Biochemist: The target is an HTH iclR-type domain-containing protein from Thermoproteota, possibly just one domain of it: MVCAKSQVLDEKGIKILKALAEFTEPATCKQISEKSGVPVKSVIGKMRALVRAGYVERPEKGKYIITDKGKEAIKK

The starting nanobody, numbered sequentially along its chain, is: QVQLVESGGGLVQAGGSLRLSCAASGSILPHYLMGWYRQAPGKQREVVATSYRHASPQYADSVKGRFTISRDNDKNTVDLQMNNLKPEDTADYYCRAWQWADDDYTNDYWGQGTQVTVSS

This is the structural model for those sequences.
């Protein structure tokens, strides 16, 4: 395995995950955008990759929650 | 197609405990989100507890610290342990299993419900 970071966990991806970790219930892309400072179009664009990579779970259409893998990814 | 059957409801005195169980057809629980919901007379159905596939469970504020949702993949069940029950917990309790597949929501199953009555 190459020791390069995944493109899904770029600066925007990390900001999205950190914002998601602050929610206590599933959040919409608009809510994530407001908390993360990442424009909503960028949140929408990253979300499919974040879900596919296992950092985010989609319990309902349009709503997202951080997974345990996602929480581990944003720890220092 | 998933079928869900709830059990464990009944009459209990305030302060007591009950354990609800939701048996799912087939070995499908690892692929589904699971939840317990309740509906009291004259009220809208509300979420009680959610068991995600890859995230820690979440609970309604009114039941945090008293209720615990858990999965048993060997028995293919999702249980709700209810401790320190209060009269306001009186409701019909429903199990839900759902899955989001590709760009559509196509799998959403509900049980028939089990009645819980908490007497003062």
């Amino acid at each position: 395995m190459v020791c390069a970071k995944s493109q899904v966990l770029d600066e925007k991806g990390i900001k999205i995950l950190k914002a998601l970790a602050e929610f206590t219930e599933p959040a919409t892309c608009k809510q994530i955008s407001e908390k993360s400072g990442v424009p909503v179009k960028s949140v929408i664009g990253k979300m499919r990759a974040l879900v596919r990579a296992g950092y985010v779970e989609r319990p309902e259409k349009g709503k997202y929650i951080i997974t345990d893998k996602g929480k581990e990814a944003i720890k220092k | 197609q998933v079928q869900l059957v709830e059990s464990g409801g009944g009459l209990v005195q305030a302060g007591g405990s009950l354990r609800l169980s939701c048996a799912a057809s087939g070995s499908i629980l690892p692929h589904y989100l699971m939840g317990w919901y309740r509906q009291a007379p004259g009220k809208q159905r509300e979420v009680v507890a959610t068991s995600y596939r890859h995230a820690s469970p979440q609970y309604a504020d009114s039941v945090k610290g008293r209720f615990t949702i858990s999965r048993d993949n060997d028995k293919n069940t999702v249980d709700l342990q209810m401790n320190n029950l209060k009269p306001e917990d009186t409701a019909d309790y429903y199990c839900r299993a759902w899955q989001w597949a590709d760009d559509d929501y196509t799998n959403d199953y509900w049980g028939q419900g089990t009645q819980v009555t908490v007497s003062s």

Structural biologist: All structures and binding effects here are computed, not measured.

Biochemist: The first round is Y52I, in the binder's CDR2, where the tyrosine rests against the target's E57, P59 and I65. Is that predicted to harm or help the complex?

Structural biologist: To harm it. The variant has no reliable placement on the target. Isoleucine keeps the hydrophobicity, but probably cannot span that patch as a long, flat ring does.

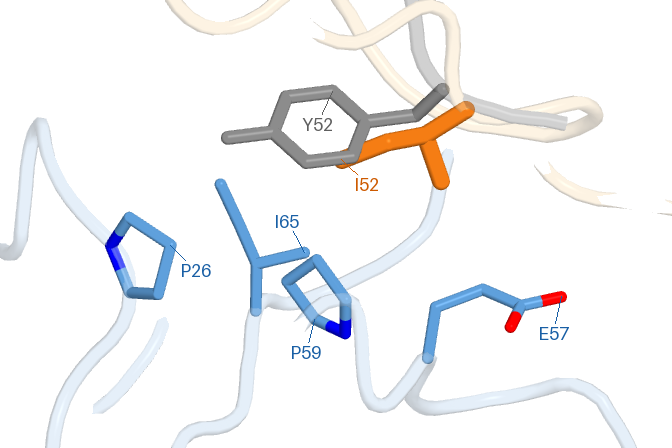
Y52I near target P26, E57, P59 and I65, with the old side chain gray, the new one orange and target residues blue. Only one of the repeated predictions is pictured each time, with dashes for its possible hydrogen bonds; the text counts only contacts that most of the models share.

Biochemist: Next, Y52S comes with R53Q. Besides those tyrosine contacts, binder R53 has a salt bridge and a backbone hydrogen bond to target E57. Can this variant out-bind the starting design in the predictions?

Structural biologist: No, it falls short, and its position is uncertain. Losing the ring again is a plausible cause, though the two mutations cannot be separated.

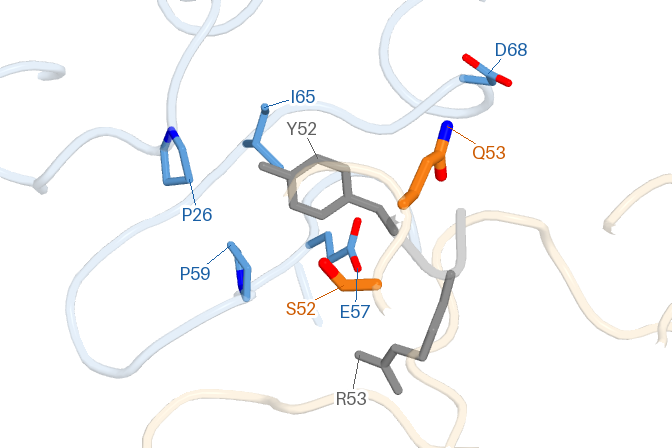
Y52S and R53Q beside target E57, P59 and I65.

Biochemist: What about R53L with H54L? The arginine pairs with target E57, while the histidine hydrogen-bonds through the backbone to E57 and D68 and leans on T67. Is the predicted binding stronger or weaker?

Structural biologist: Stronger, so both mutations are carried forward. The leucines keep the backbone bonds to E57, L54 packs against E57 and T67, and binder A55 adds another backbone bond to E57. The salt bridge is evidently dispensable here. The loop may sit better against the target, but neither leucine can take sole credit.

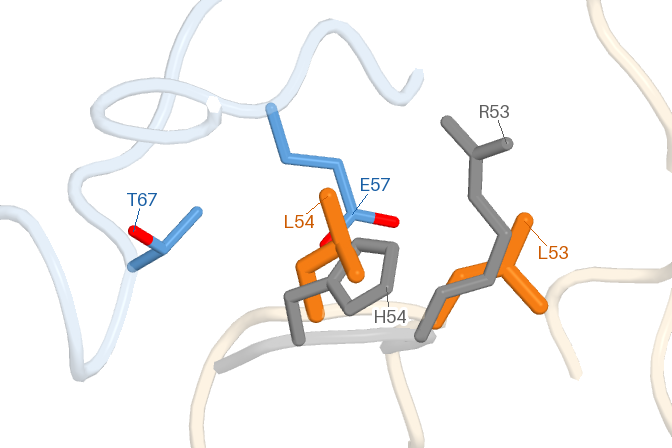
R53L and H54L with target E57 and T67.

Biochemist: Now Y52K and S56N. The binder's tyrosine covers target P26, E57, P59 and I65, and its serine hydrogen-bonds to D68. Is predicted affinity enhanced over the best design so far?

Structural biologist: No, greatly diminished, with no convincing docking arrangement. Lysine puts a flexible, charged chain on a largely nonpolar patch, which probably hurts, although the asparagine may contribute.

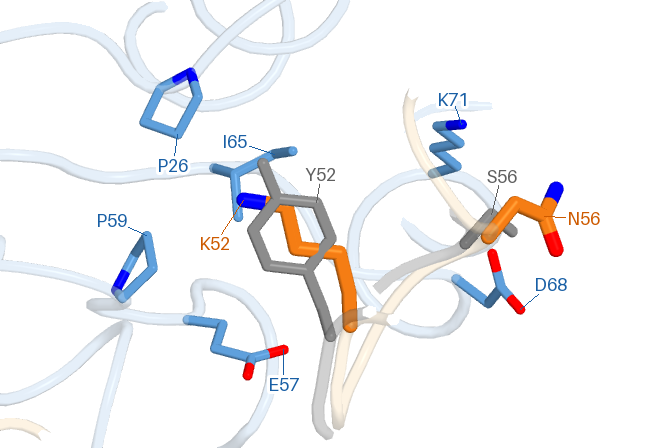
Y52K and S56N, laid onto the earlier design's pose, near target P26, E57, P59, I65 and D68.

Biochemist: In CDR3, take W98Y with W100E. W98 hydrogen-bonds to the backbone of target P59, and W100 lies against the target's R58, P59 and K61. Does the pair reduce predicted binding?

Structural biologist: Yes, it does. E100 forms a salt bridge with target R58 but gives up P59 and K61, and Y98 only grazes P59. Binder Q58 picks up a contact with target T24. The new charge pair apparently cannot repay the lost packing and hydrogen bond.

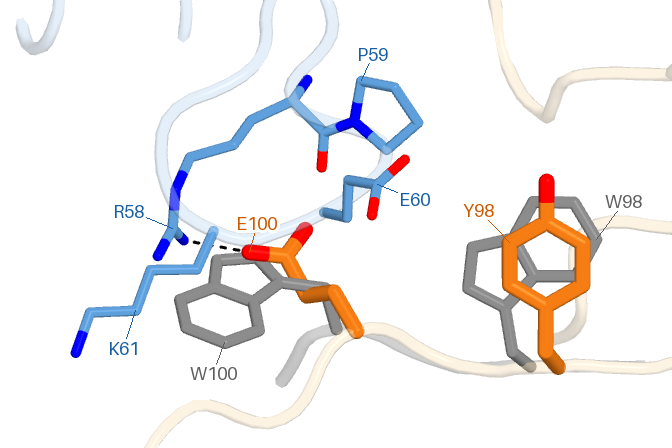
W98Y and W100E alongside target R58, P59, E60 and K61.

Biochemist: Then come Q58S and W98L. The binder's glutamine touches target I65, and the tryptophan has its bond to the P59 backbone. Harmful or helpful, as modelled?

Structural biologist: Very harmful, and no dependable pose emerges. Leucine cannot donate the indole's hydrogen bond, and serine may be too short to reach I65. Either loss could be responsible.

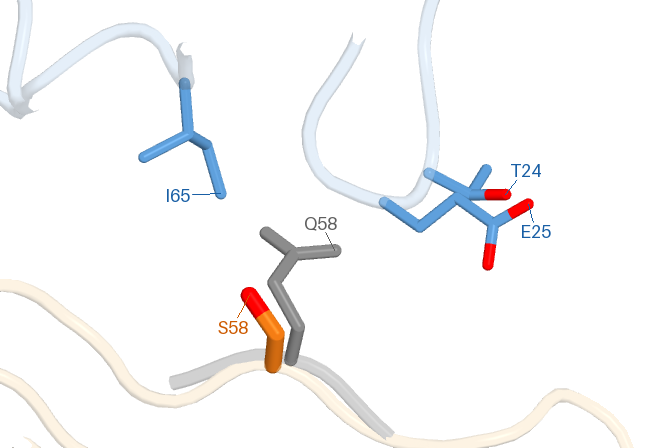
Q58S, laid onto the earlier design's pose, near target T24, E25 and I65.

Biochemist: Suppose we pair S56H with Q58N, replacing the serine that bonds to target D68 and the glutamine that meets I65. Is this expected to out-bind the best design so far?

Structural biologist: No, it ties, and is not kept. H56 still hydrogen-bonds to D68 and also packs against it. N58 trades I65 for contact with target E25 and a bond to the T24 backbone. These exchanges seem to balance out.

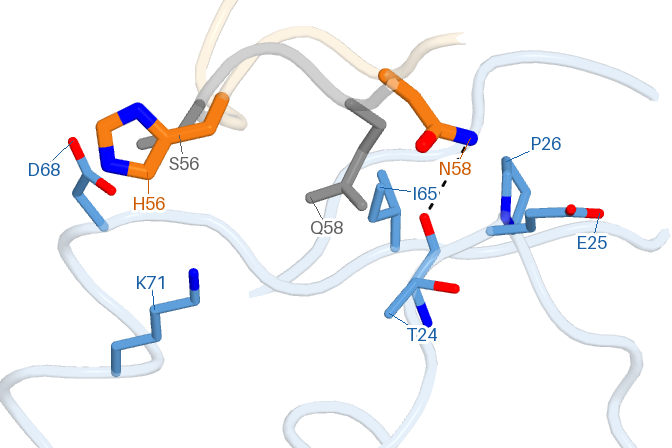
S56H and Q58N with target T24, E25, I65 and D68.

Biochemist: Next are L53R and L54E. Both leucines make backbone bonds to target E57, and L54 also nestles against E57 and T67. Stronger or weaker in the prediction?

Structural biologist: Weaker, and the binder's placement becomes doubtful. Arginine is compatible with a docked pose in the starting design, so I suspect the glutamate, which brings negative charge close to the target's E57 and D68.

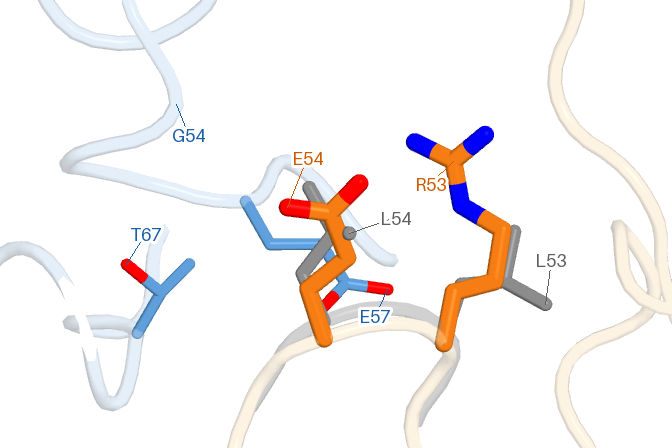
L53R and L54E near target G54, E57 and T67.

Biochemist: A55L changes a binder alanine that touches target I65 and makes a backbone bond to E57. Is computed affinity enhanced?

Structural biologist: No, diminished. The leucine reaches I65 and T67, and binder L54 and S56 gain backbone bonds to D68. However, position 55 loses its bond to E57, and binder Q58 leaves I65. The extra bulk seems to shift the loop out of a better fit.

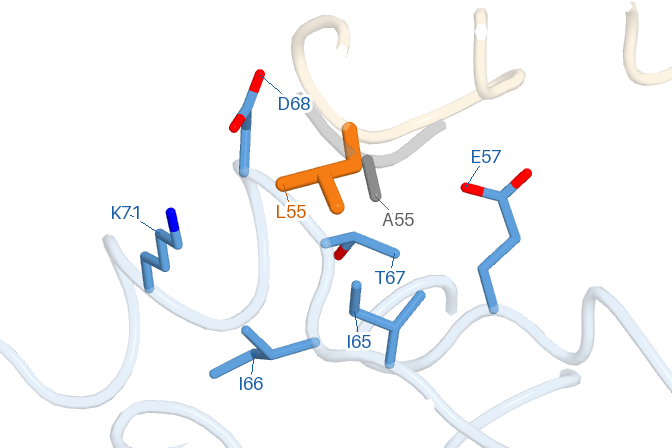
A55L among target E57, I65, T67 and D68.

Biochemist: And S56D alone, at the serine that hydrogen-bonds to target D68? Does that reduce predicted binding?

Structural biologist: Yes, and the complex cannot be modelled with confidence. Two neighboring carboxylates probably repel. Serine and histidine can both donate a hydrogen bond to D68, which an ionized aspartate cannot.

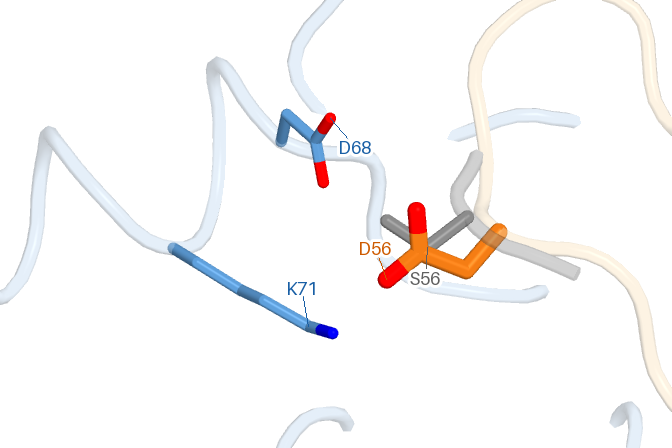
S56D beside target D68 and K71.

Biochemist: Back in CDR3, W100I replaces the ring lying on the target's R58, P59 and K61. Do the predictions call it harmful or helpful?

Structural biologist: Helpful, and it joins the best design so far. I100 packs against target E60, while binder D104 gains contact with K61. A more compact hydrophobic side chain may let CDR3 settle more comfortably against this target loop.

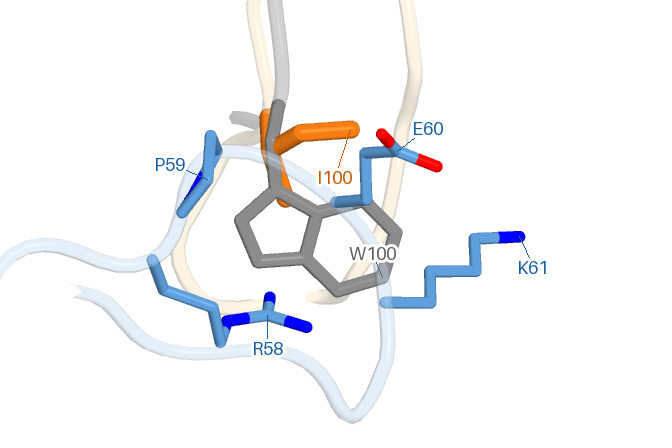
W100I against target R58, P59, E60 and K61.

Biochemist: Now L33F in CDR1, with A101T in CDR3. The leucine touches target P59, and the alanine has a backbone bond to target R58. Can the variant out-bind the best design so far, computationally?

Structural biologist: Yes, it can, and both mutations stay. F33 covers E57 as well as P59, T101 keeps the backbone bond, and binder S56 gains a backbone bond to D68. The ring's broader coverage is an attractive explanation, but the threonine may matter too.

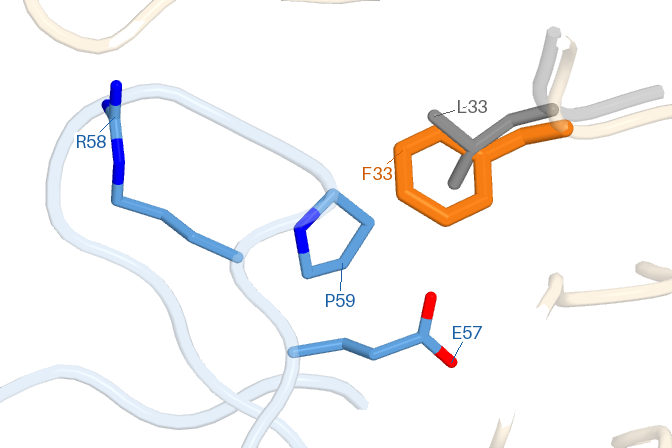
L33F next to target E57, R58 and P59.

Biochemist: Take F33Y with Y52M. The phenylalanine sits on target E57 and P59, and the tyrosine on P59 and I65. Is this predicted to be a stronger or weaker binder?

Structural biologist: Much weaker. Y33 adds hydrogen bonds to the target's E57 and R58 backbone, but M52 retains only P59. Despite small gains elsewhere, binder L54 loses its E57 packing and D68 bond, and A55 moves from I65 to T67. Removing Y52 may unseat CDR2, so this says little about Y33 alone.

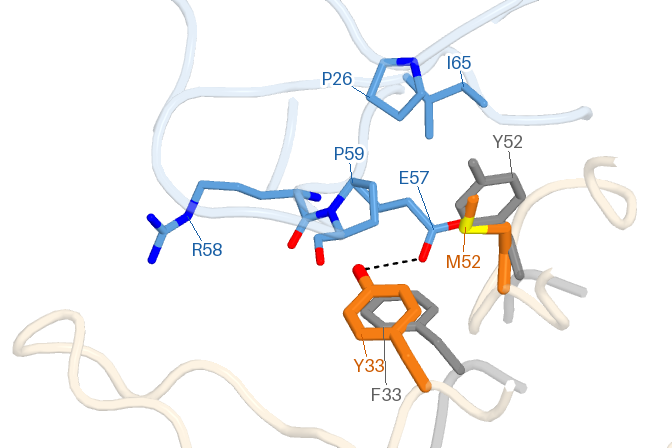
F33Y and Y52M with target E57, R58, P59 and I65.

Biochemist: What about F33V with D104E? F33 covers target E57 and P59, while binder D104 forms a salt bridge with target R58 and touches K61. Is affinity expected to be enhanced?

Structural biologist: No, diminished. E104 preserves both interactions, but V33 hardly reaches its partners. Binder Y52 gains target P26, while L54 loses its E57 packing and T101 its backbone bond. Valine looks too small, though the longer acid could also displace CDR3.

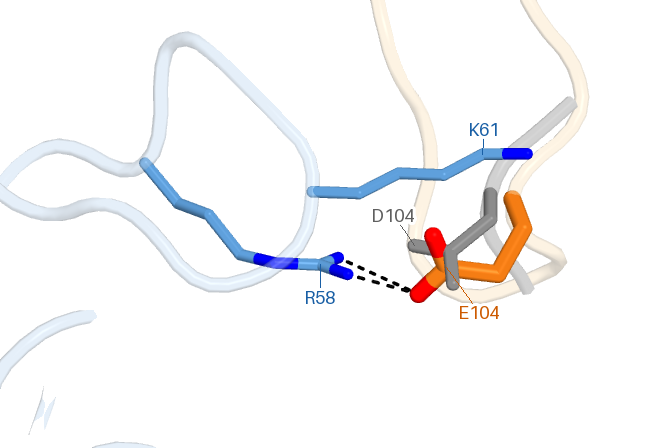
D104E with target R58 and K61.

Biochemist: Next, I100P and D102T. In the best design so far, the isoleucine spans the target's R58, P59, E60 and K61, and the aspartate just brushes R58. Do they reduce modelled binding?

Structural biologist: Yes, they do. P100 touches only P59, T102 makes no lasting contact, and binder D104 loses its salt bridge. Proline's short reach and constrained backbone are likely culprits, though it is not tested alone.

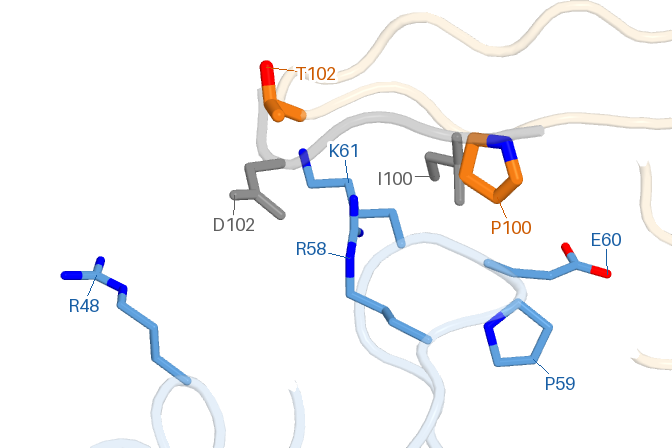
I100P and D102T near target R58, P59, E60 and K61.

Biochemist: I100A, by itself, changes that same isoleucine lying along target R58 to K61. Is the predicted effect harmful or helpful?

Structural biologist: Harmful. Alanine reaches only P59, and the salt bridge with target R58 passes from binder D104 to D102. So smaller is not simply better here: isoleucine seems to offer enough surface without tryptophan's bulk.

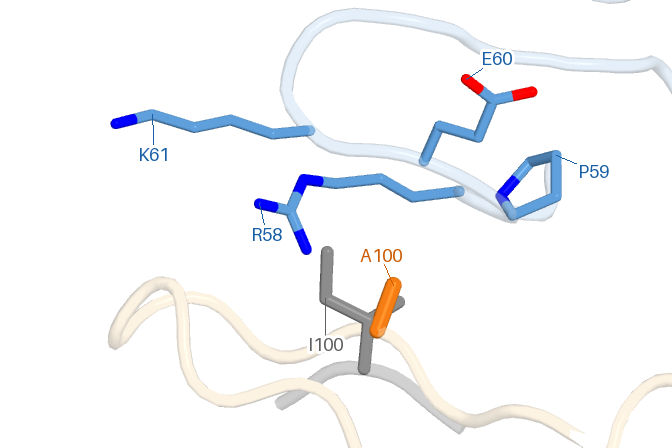
I100A beside target R58, P59, E60 and K61.

Biochemist: Then W98F with D104W. The tryptophan bonds to the backbone of target P59, and the aspartate engages target R58 and K61. Could this out-bind the best design so far in the predictions?

Structural biologist: No, it falls far short. F98 touches P59 but cannot donate the hydrogen bond, W104 finds no stable partner, and binder T101 loses its backbone bond. CDR3 probably suffers from shedding several polar anchors at once.

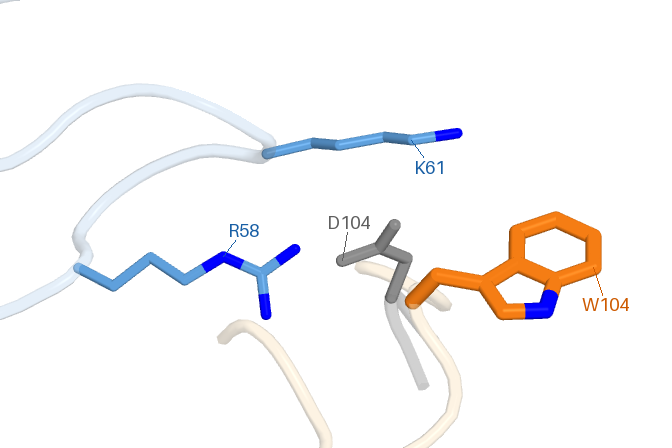
D104W near target R58 and K61.

Biochemist: D102N changes the binder aspartate that only skims target R58. Is predicted binding stronger or weaker?

Structural biologist: Neither, about on par, so the aspartate stays. Asparagine makes the same glancing contact, suggesting that this peripheral charge contributes little.

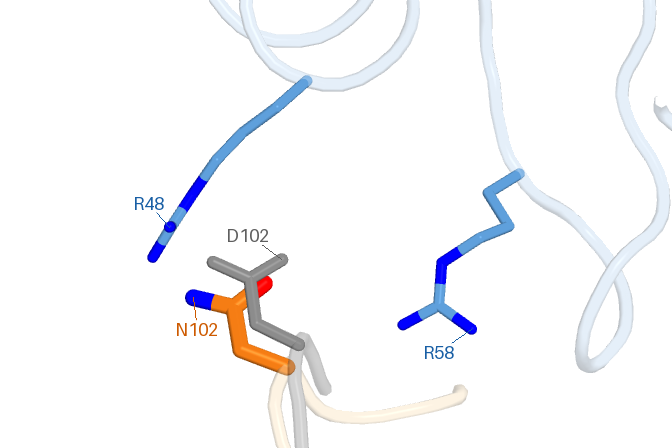
D102N near target R48 and R58.

Biochemist: Which design comes out best overall?

Structural biologist: The one carrying L33F, R53L, H54L, W100I and A101T. It is predicted to bind far better than the start, although confidence in its interface is only moderate. Its sequence is: QVQLVESGGGLVQAGGSLRLSCAASGSILPHYFMGWYRQAPGKQREVVATSYLLASPQYADSVKGRFTISRDNDKNTVDLQMNNLKPEDTADYYCRAWQITDDDYTNDYWGQGTQVTVSS

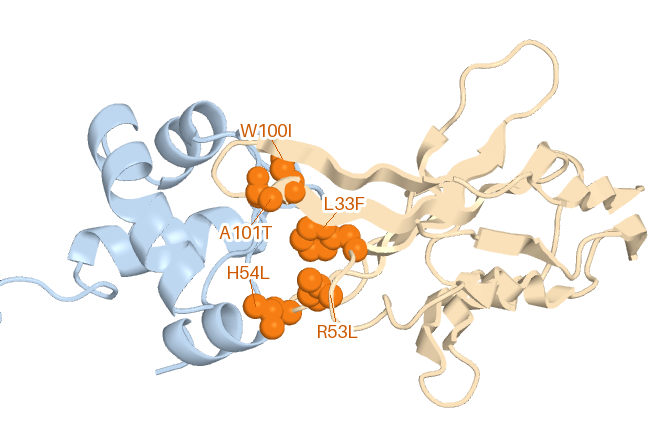
The whole final complex, with the target pale blue, the binder pale orange and the side chains that differ from the start as orange spheres.

Biochemist: So what does this target want from a binder?

Structural biologist: The predictions favor covering the target's E57 to K61 stretch and nearby I65 with well-fitted nonpolar side chains, secured by backbone hydrogen bonds. On the binder, that means phenylalanine at 33 and tyrosine at 52 around target P59, and a medium-sized hydrophobe, isoleucine, at 100.

In CDR2, they favor leucines at 53 and 54 and a small alanine at 55, all making backbone bonds to target E57, followed by a hydrogen-bond donor at 56 for D68. Binder Q58 reaches target T24 and I65, with some apparent room for variation. In CDR3, they favor W98 bonding to the P59 backbone, T101 making a backbone bond to target R58, and an acid at 104 pairing with that arginine.

They disfavor acids facing the target's E57 and D68, extra bulk at binder position 55, and very small side chains at 100 and probably 33. Every variant replacing Y52 or W98 also does worse, although W98 is never changed alone. Across these predictions, an added salt bridge or hydrogen bond does not make up for lost fit.